A binder for this site has to grip the exposed backbone of short strands while matching a surface where leucines lie close to both basic and acidic side chains. The target is a peptidase S24/S26A/S26B/S26C domain-containing protein from unclassified Elusimicrobiota, and the binder is an antibody Fv. All structures and outcomes here are computed predictions, with no measured affinity behind them.

Target: MVLKAFRLEGSSMRPLFRAGDTALVAPSRLGRGDCAVYRAGGRALLHRVAGFAGDRVVLRDDGWELPPHAVHPRHILGRVVSRNPLKSGLPGYAWFLARGLLKWLRKNPSSRN

Starting design: VH: QVQLLESGAELARPGASVKLSCKASGYTFTDYEMQWVRQRPGQGLEWIGAIDPEDGGTRYSQKFKGKATLTADTSSSTASMQLSSLASEDSAVYYCARLGASFDYWGQGTSVTVSS VL: DIQMTQSPSSLSASLGGKVTITCKANQDIDEIIAWYQHKPGKGPRLLIYYTDYLQSGISSRFSGSGSGRDYSFSISNLEPEDAATYYCLQIKNLPATFGGGTKLEIK

This is the structural model for those sequences.
Amino acid sequence: MVLKAFRLEGSSMRPLFRAGDTALVAPSRLGRGDCAVYRAGGRALLHRVAGFAGDRVVLRDDGWELPPHAVHPRHILGRVVSRNPLKSGLPGYAWFLARGLLKWLRKNPSSRN
Amino acid sequence: QVQLLESGAELARPGASVKLSCKASGYTFTDYEMQWVRQRPGQGLEWIGAIDPEDGGTRYSQKFKGKATLTADTSSSTASMQLSSLASEDSAVYYCARLGASFDYWGQGTSVTVSS
Amino acid sequence: DIQMTQSPSSLSASLGGKVTITCKANQDIDEIIAWYQHKPGKGPRLLIYYTDYLQSGISSRFSGSGSGRDYSFSISNLEPEDAATYYCLQIKNLPATFGGGTKLEIK
Repeated sequence: MVLKAFRLEGSSMRPLFRAGDTALVAPSRLGRGDCAVYRAGGRALLHRVAGFAGDRVVLRDDGWELPPHAVHPRHILGRVVSRNPLKSGLPGYAWFLARGLLKWLRKNPSSRN
Repeated sequence: QVQLLESGAELARPGASVKLSCKASGYTFTDYEMQWVRQRPGQGLEWIGAIDPEDGGTRYSQKFKGKATLTADTSSSTASMQLSSLASEDSAVYYCARLGASFDYWGQGTSVTVSS
Repeated sequence: DIQMTQSPSSLSASLGGKVTITCKANQDIDEIIAWYQHKPGKGPRLLIYYTDYLQSGISSRFSGSGSGRDYSFSISNLEPEDAATYYCLQIKNLPATFGGGTKLEIK
């Protein structure tokens, strides 16, 4: 397996990724809950795999501040490799969804009953 | 075959500048950051900075800000480092290295000697 | 900045033996550590990355382990060509930082 390092910018993937962190990626298939590095506008970005739309990968930030967006596989640089179970797979997807629910609950406190 | 070929040894006077080069071959130059590392006589390895050839973005160790300037020329697949205001403490061997999963391929090193 | 404390600074060992070198970081580096062999007159050579991944073309006599702040590197079945200085490197955060090095002599 050939890994490649990428430096992260921004804070949209906190707390699991912080600005200035290095992420290691592998050129392997993506699944829901994985984190992917992809290129947009000449920049390398990192987001969570929320799902798929046809042949495109649907990505979203863990902060749920931005809308989901579909990325063509040719712009995917790789799948984030980490021993932290929350950064990939079903545990990662559960974590990601829980973050979204918590954000929704904070914006809609009257619905928590 | 990935290769990084560094320029030849430099002899300079205090206060001068030198420009070291690192020519890459065997891979797509713009896909990987280039790192610069030095080793002073009798000492270990010390990171200087990095350049992303894709957009020219640079990063420097705080110690080397103002001392080192990194550039990349994509048409010749060459990364360069200029060292300014040379002093005797800048005498060292300087390496370029590619960022794969770590610094996976290195040049052979360029010796810089600063003497009056 | 992340500091990498490497030990020992030097050691001497016999052919066919095994040595272990350690690096301790002053904060978690998420296993993003590599190990290098450096011989005079040559550029460093990557042996191990991401704690325990063997670089292509490198003998499986080299191995690594560790987590958090504490990492180890071992050479088994020592050969004369293993005489060199060895370094760890973290790239978890910038600035990238090396350990102080370990000079290995084969007797």

Numbering is sequential along each chain. Binder residues are marked HC (heavy chain) or LC (light chain); unmarked residues belong to the target.

## Step 1: LC 50 and 93

LC Tyr50→Trp + LC Asn93→Ser ranks far worse than the starting design. In CDR-L2, the tyrosine rests against target Leu3 and Leu24, while the CDR-L3 asparagine hydrogen-bonds to Asp21 and the Gly20 backbone. The variant has no reliable pose, so a crowded indole and a serine too short to reach are only possible explanations.

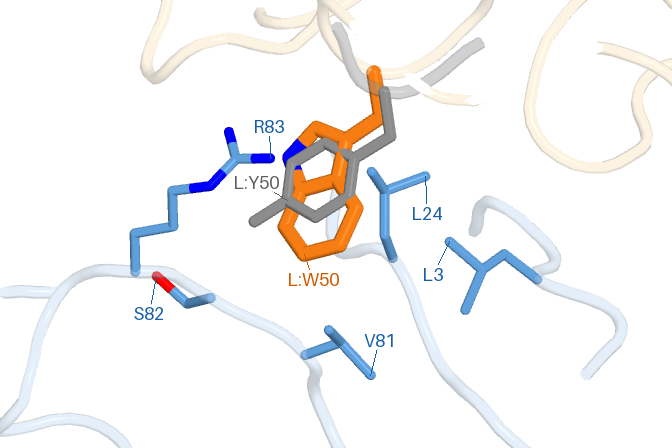
LC Tyr50→Trp near target Leu3, Leu24 and Arg83, with the old side chain gray, the new one orange and target residues blue. Throughout, dashed lines are the polar contacts of just the one model drawn; the description keeps to bonds found in a majority of the models.

## Step 2: LC 52 and 92

LC Asp52→Trp + LC Lys92→Asn is predicted to weaken binding. Tryptophan lies against target Arg83 where aspartate formed a salt bridge. Asparagine keeps the backbone pairing with Thr22 but gives up lysine's bridge to Asp21. Contacts gained elsewhere apparently cannot replace these charge pairs.

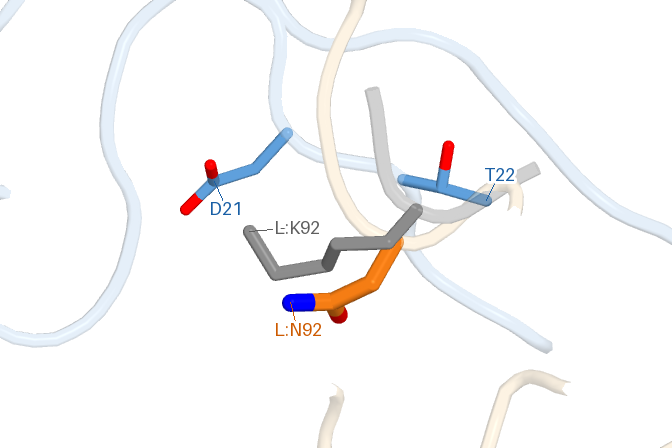
LC Lys92→Asn beside target Asp21 and Thr22.

## Step 3: HC 31 and 99

HC Asp31→Ser + HC Leu99→Pro ranks much worse. The CDR-H1 aspartate hydrogen-bonds through its backbone to target Lys4, and the CDR-H3 leucine touches Ala5. No dependable complex emerges. Proline may distort the loop where HC Gly100 pairs with the target strand, though its effect is not isolated.

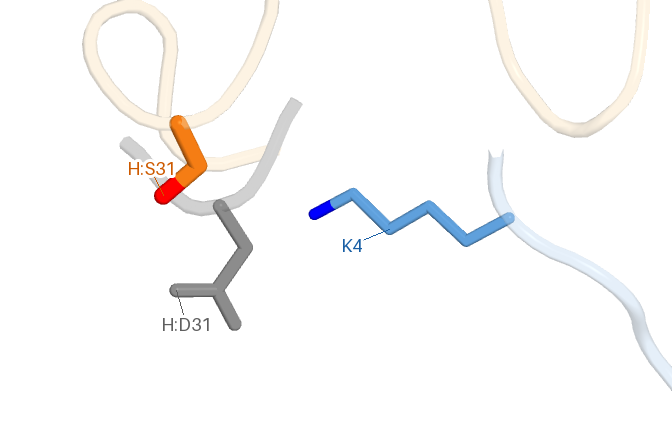
HC Asp31→Ser beside target Lys4.

## Step 4: LC 91 and 92

LC Ile91→Gly + LC Lys92→Arg is predicted to be very harmful. Both original residues hydrogen-bond through their backbones to target Thr22, and the variant cannot be placed with confidence. Arginine preserves the charge facing Asp21, so a loop loosened by glycine is the more plausible cause.

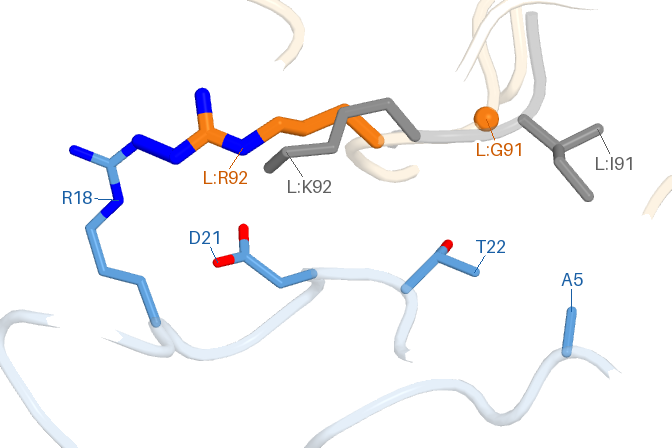
LC Ile91→Gly + LC Lys92→Arg near target Asp21 and Thr22.

## Step 5: LC 53 and 94

LC Tyr53→Asp + LC Leu94→Val leaves the ranking about level. Aspartate loses most of the ring's contact with target Met1 and Leu3. Valine leaves Arg7 and settles against Gly20, pairing with its backbone. Gains and losses may cancel, and the starting design remains the best design so far.

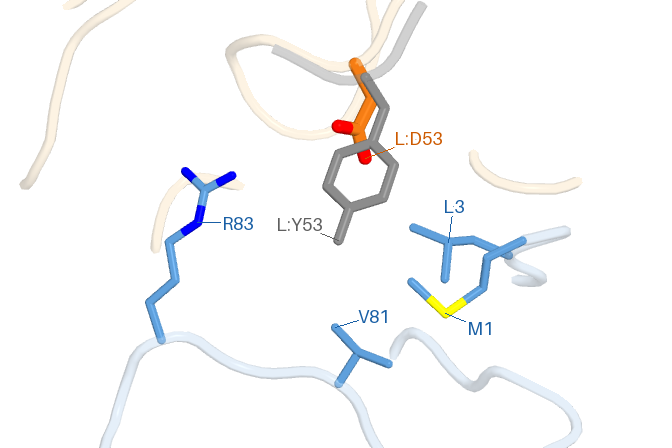
LC Tyr53→Asp near target Met1 and Leu3.

## Step 6: LC 50 and 93

LC Tyr50→Ala + LC Asn93→Arg ranks better. Alanine only grazes target Leu3 and Leu24. Arginine turns the hydrogen bond with Asp21 into a salt bridge, lies along Gly20 and bonds to the Ala19 backbone. That reach and charge probably help, although HC Arg59 loses its bridge to Glu9. Both substitutions carry forward.

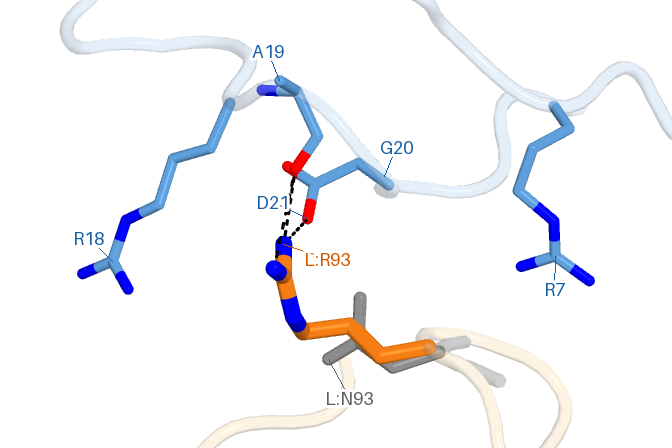
LC Asn93→Arg beside target Ala19, Gly20 and Asp21.

## Step 7: HC 32 and LC 32

HC Tyr32→Ile + LC Ile32→Val ranks below the best design so far. The heavy chain loses the ring that lay against target Lys4, and the shorter CDR-L1 valine scarcely reaches Thr22 and Leu24. Thinner packing on both sides is the likely cost.

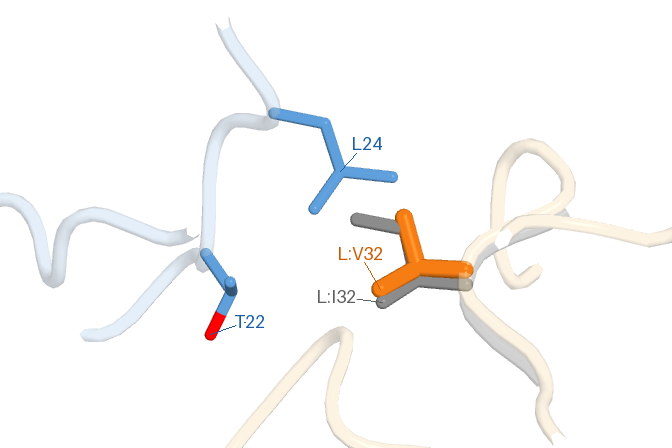
LC Ile32→Val near target Thr22 and Leu24.

## Step 8: HC 31 and 101

HC Asp31→Glu + HC Ala101→Pro is predicted to be harmless, but brings no gain and is set aside. Glutamate keeps the backbone hydrogen bond to target Lys4, and proline sits against Leu3 as alanine does, consistent with the unchanged ranking.

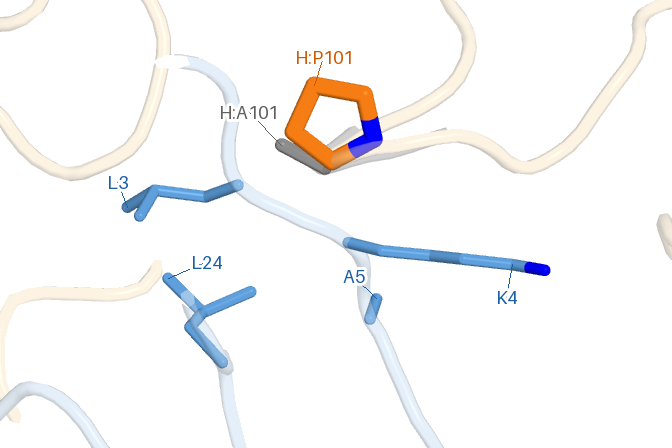
HC Ala101→Pro near target Leu3, Lys4 and Ala5.

## Step 9: HC 31 and LC 94

HC Asp31→Glu + LC Leu94→Asp is predicted to strengthen binding, and both substitutions are kept. Glutamate again preserves the bond to target Lys4. Where leucine merely leaned on Arg7, aspartate forms a salt bridge. Since the glutamate also appeared in the neutral step 8, this charge pair is the likelier source of the gain.

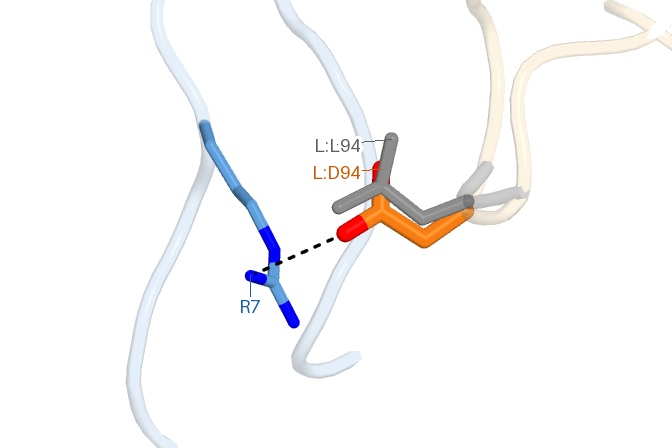
LC Leu94→Asp beside target Arg7.

## Step 10: LC 50 and 92

LC Ala50→Tyr + LC Lys92→Arg ranks about the same and is not adopted. The restored ring meets target Leu24 and Arg83, while LC Ile32 loses touch with Leu24. Arginine retains the Asp21 bridge and the Thr22 hydrogen bonds. Its tolerance here points further toward glycine as the trouble in step 4.

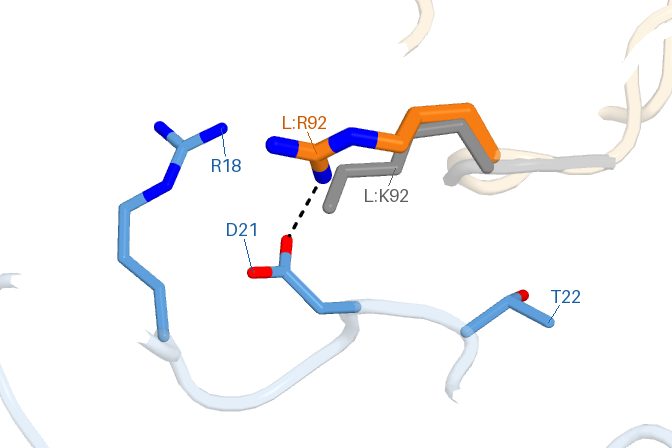
LC Lys92→Arg near target Arg18, Asp21 and Thr22.

## Step 11: HC 101 and LC 32

HC Ala101→Ile + LC Ile32→Trp ranks far worse. Alanine fits against target Leu3 and pairs with its backbone, while the light-chain isoleucine covers Thr22 and Leu24. With both enlarged, no convincing pose is found, perhaps because the added bulk holds the binder off the strands.

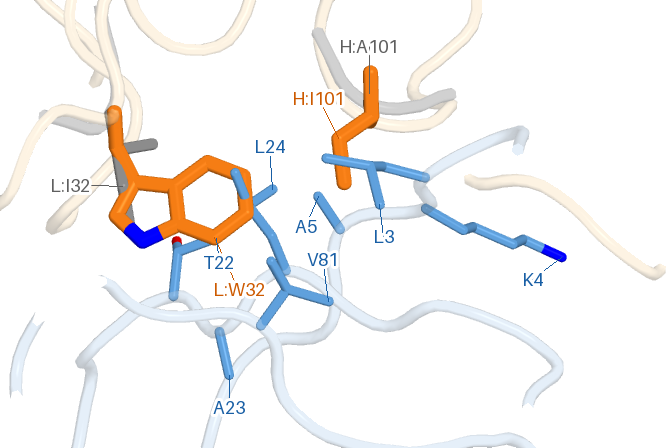
HC Ala101→Ile + LC Ile32→Trp laid onto the earlier design's pose, near target Leu3, Thr22 and Leu24.

## Step 12: HC 32 and 101

HC Tyr32→Gly + HC Ala101→Gly is predicted to weaken binding greatly. Packing on target Lys4 disappears, and HC Gly101 only brushes Leu3 and Ala5. HC Ser102 takes over the Leu3 backbone pairing, while HC Glu31, HC Leu99 and HC Gly100 lose their holds on Lys4 and Ala5. The heavy chain seems to slip along the strand.

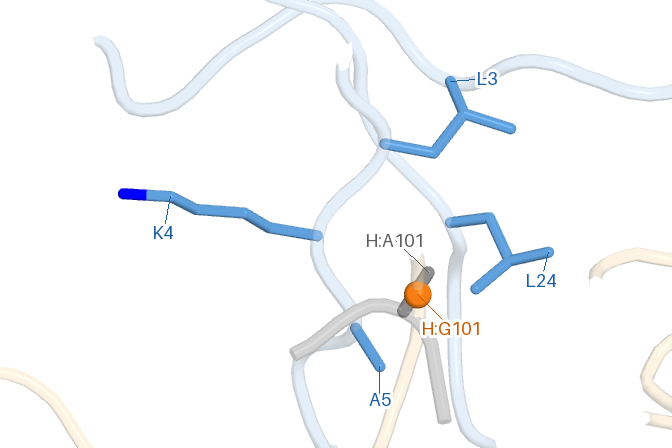
HC Ala101→Gly near target Leu3, Lys4 and Ala5.

## Step 13: HC 101 and LC 30

HC Ala101→Ser + LC Asp30→Glu is predicted to be helpful, and the pair joins the best design so far. Serine makes only light contact around target Leu3 and loses the backbone pairing. In CDR-L1, glutamate's extra methylene turns a glancing contact with Lys87 into a salt bridge, a plausible benefit even though LC Glu31 loses its bridge to Arg83.

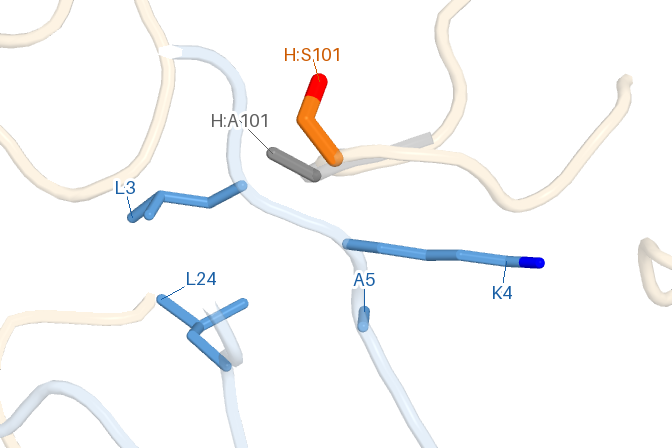
HC Ala101→Ser near target Leu3, Lys4, Ala5 and Leu24.

## Step 14: HC 99 and LC 32

HC Leu99→Tyr + LC Ile32→Leu ranks worse. Tyrosine still meets target Ala5, leucine still meets Thr22 and Leu24, and CDR-L3 even adds contacts. The contacts do not explain this result.

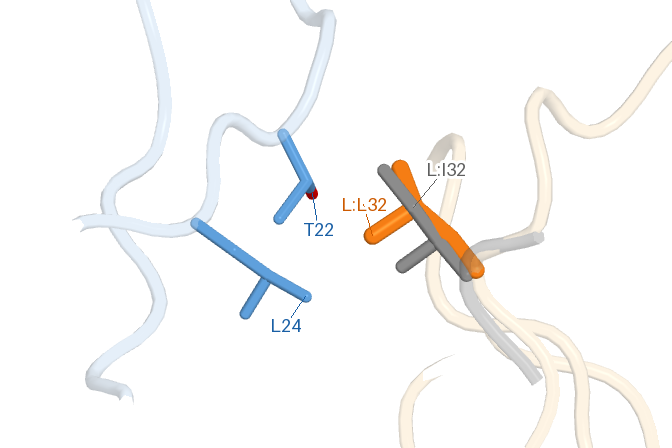
LC Ile32→Leu beside target Thr22 and Leu24.

## Step 15: HC 101 and LC 94

Restoring the original residues with HC Ser101→Ala + LC Asp94→Leu is predicted to be harmful. Alanine regains packing on target Leu3, but leucine trades the Arg7 salt bridge for simple contact. Although HC Glu33 picks up a bridge to Arg7, the result agrees with step 9 in suggesting an acid at LC 94.

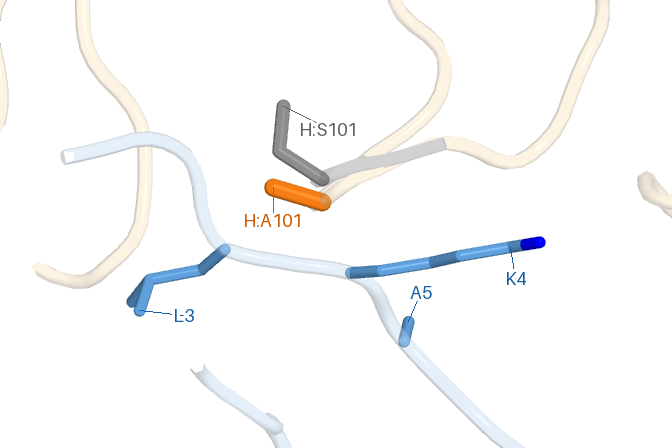
HC Ser101→Ala near target Leu3, Lys4 and Ala5.

## Step 16: HC 54 and LC 31

HC Glu54→Lys + LC Glu31→Phe makes little difference to the ranking and is left out. The CDR-H2 glutamate hardly touched target Gly42, whereas lysine brings a like charge near Arg39. Phenylalanine extends the Arg83 contact to Leu24 and Ser82, but LC Ile32 loses Leu24. These effects may offset one another.

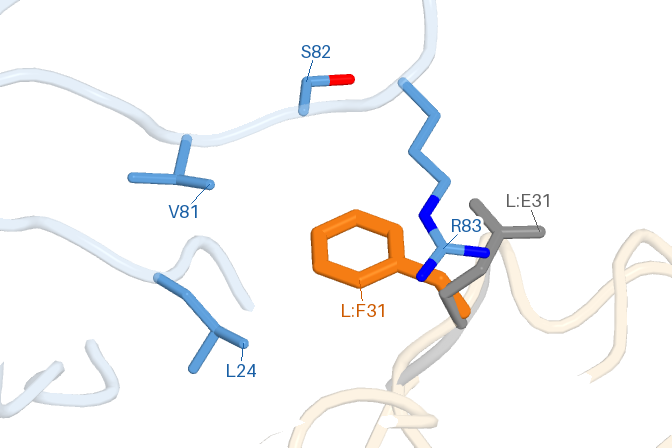
LC Glu31→Phe near target Leu24, Ser82 and Arg83.

## What the predictions favor

The best design overall comes from step 13 and ranks far better than the start, with a confidently modelled interface. It carries HC Asp31→Glu + HC Ala101→Ser + LC Asp30→Glu + LC Tyr50→Ala + LC Asn93→Arg + LC Leu94→Asp.

Final design: VH: QVQLLESGAELARPGASVKLSCKASGYTFTEYEMQWVRQRPGQGLEWIGAIDPEDGGTRYSQKFKGKATLTADTSSSTASMQLSSLASEDSAVYYCARLGSSFDYWGQGTSVTVSS VL: DIQMTQSPSSLSASLGGKVTITCKANQDIEEIIAWYQHKPGKGPRLLIYATDYLQSGISSRFSGSGSGRDYSFSISNLEPEDAATYYCLQIKRDPATFGGGTKLEIK

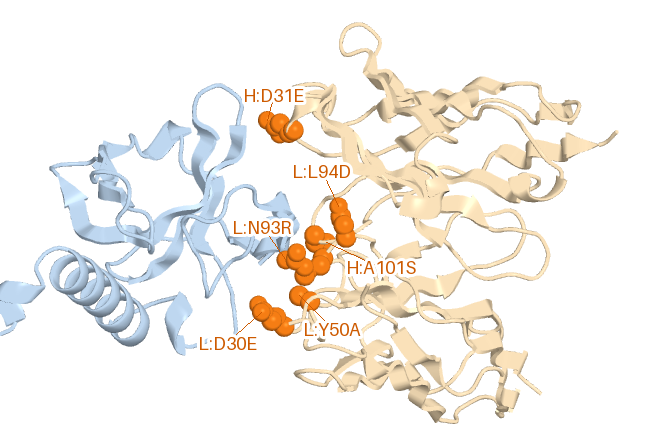
The whole final complex, with the target pale blue, the binder pale orange and side chains that differ from the start as orange spheres.

The predictions favor backbone pairing surrounded by complementary charges. HC Gly100 pairs with target Ala5, and LC Ile91 and LC Lys92 hold Thr22. Long basic side chains at LC 92 and LC 93 suit Asp21, while LC Asp94, LC Glu30 and LC Asp52 answer Arg7, Lys87 and Arg83, respectively.

For packing, they favor keeping HC Tyr32 on target Lys4, HC Leu99 on Ala5 and LC Ile32 on Thr22 and Leu24. HC 101 accommodates compact serine, alanine or proline, and LC 50 accepts alanine or tyrosine.

Because substitutions come in pairs, individual blame remains uncertain. Still, the predictions argue against tryptophan at LC 32 or LC 50, isoleucine at HC 101, proline at HC 99, glycine at HC 32, HC 101 or LC 91, and removing the charges that face target Asp21, Arg7 and Arg83.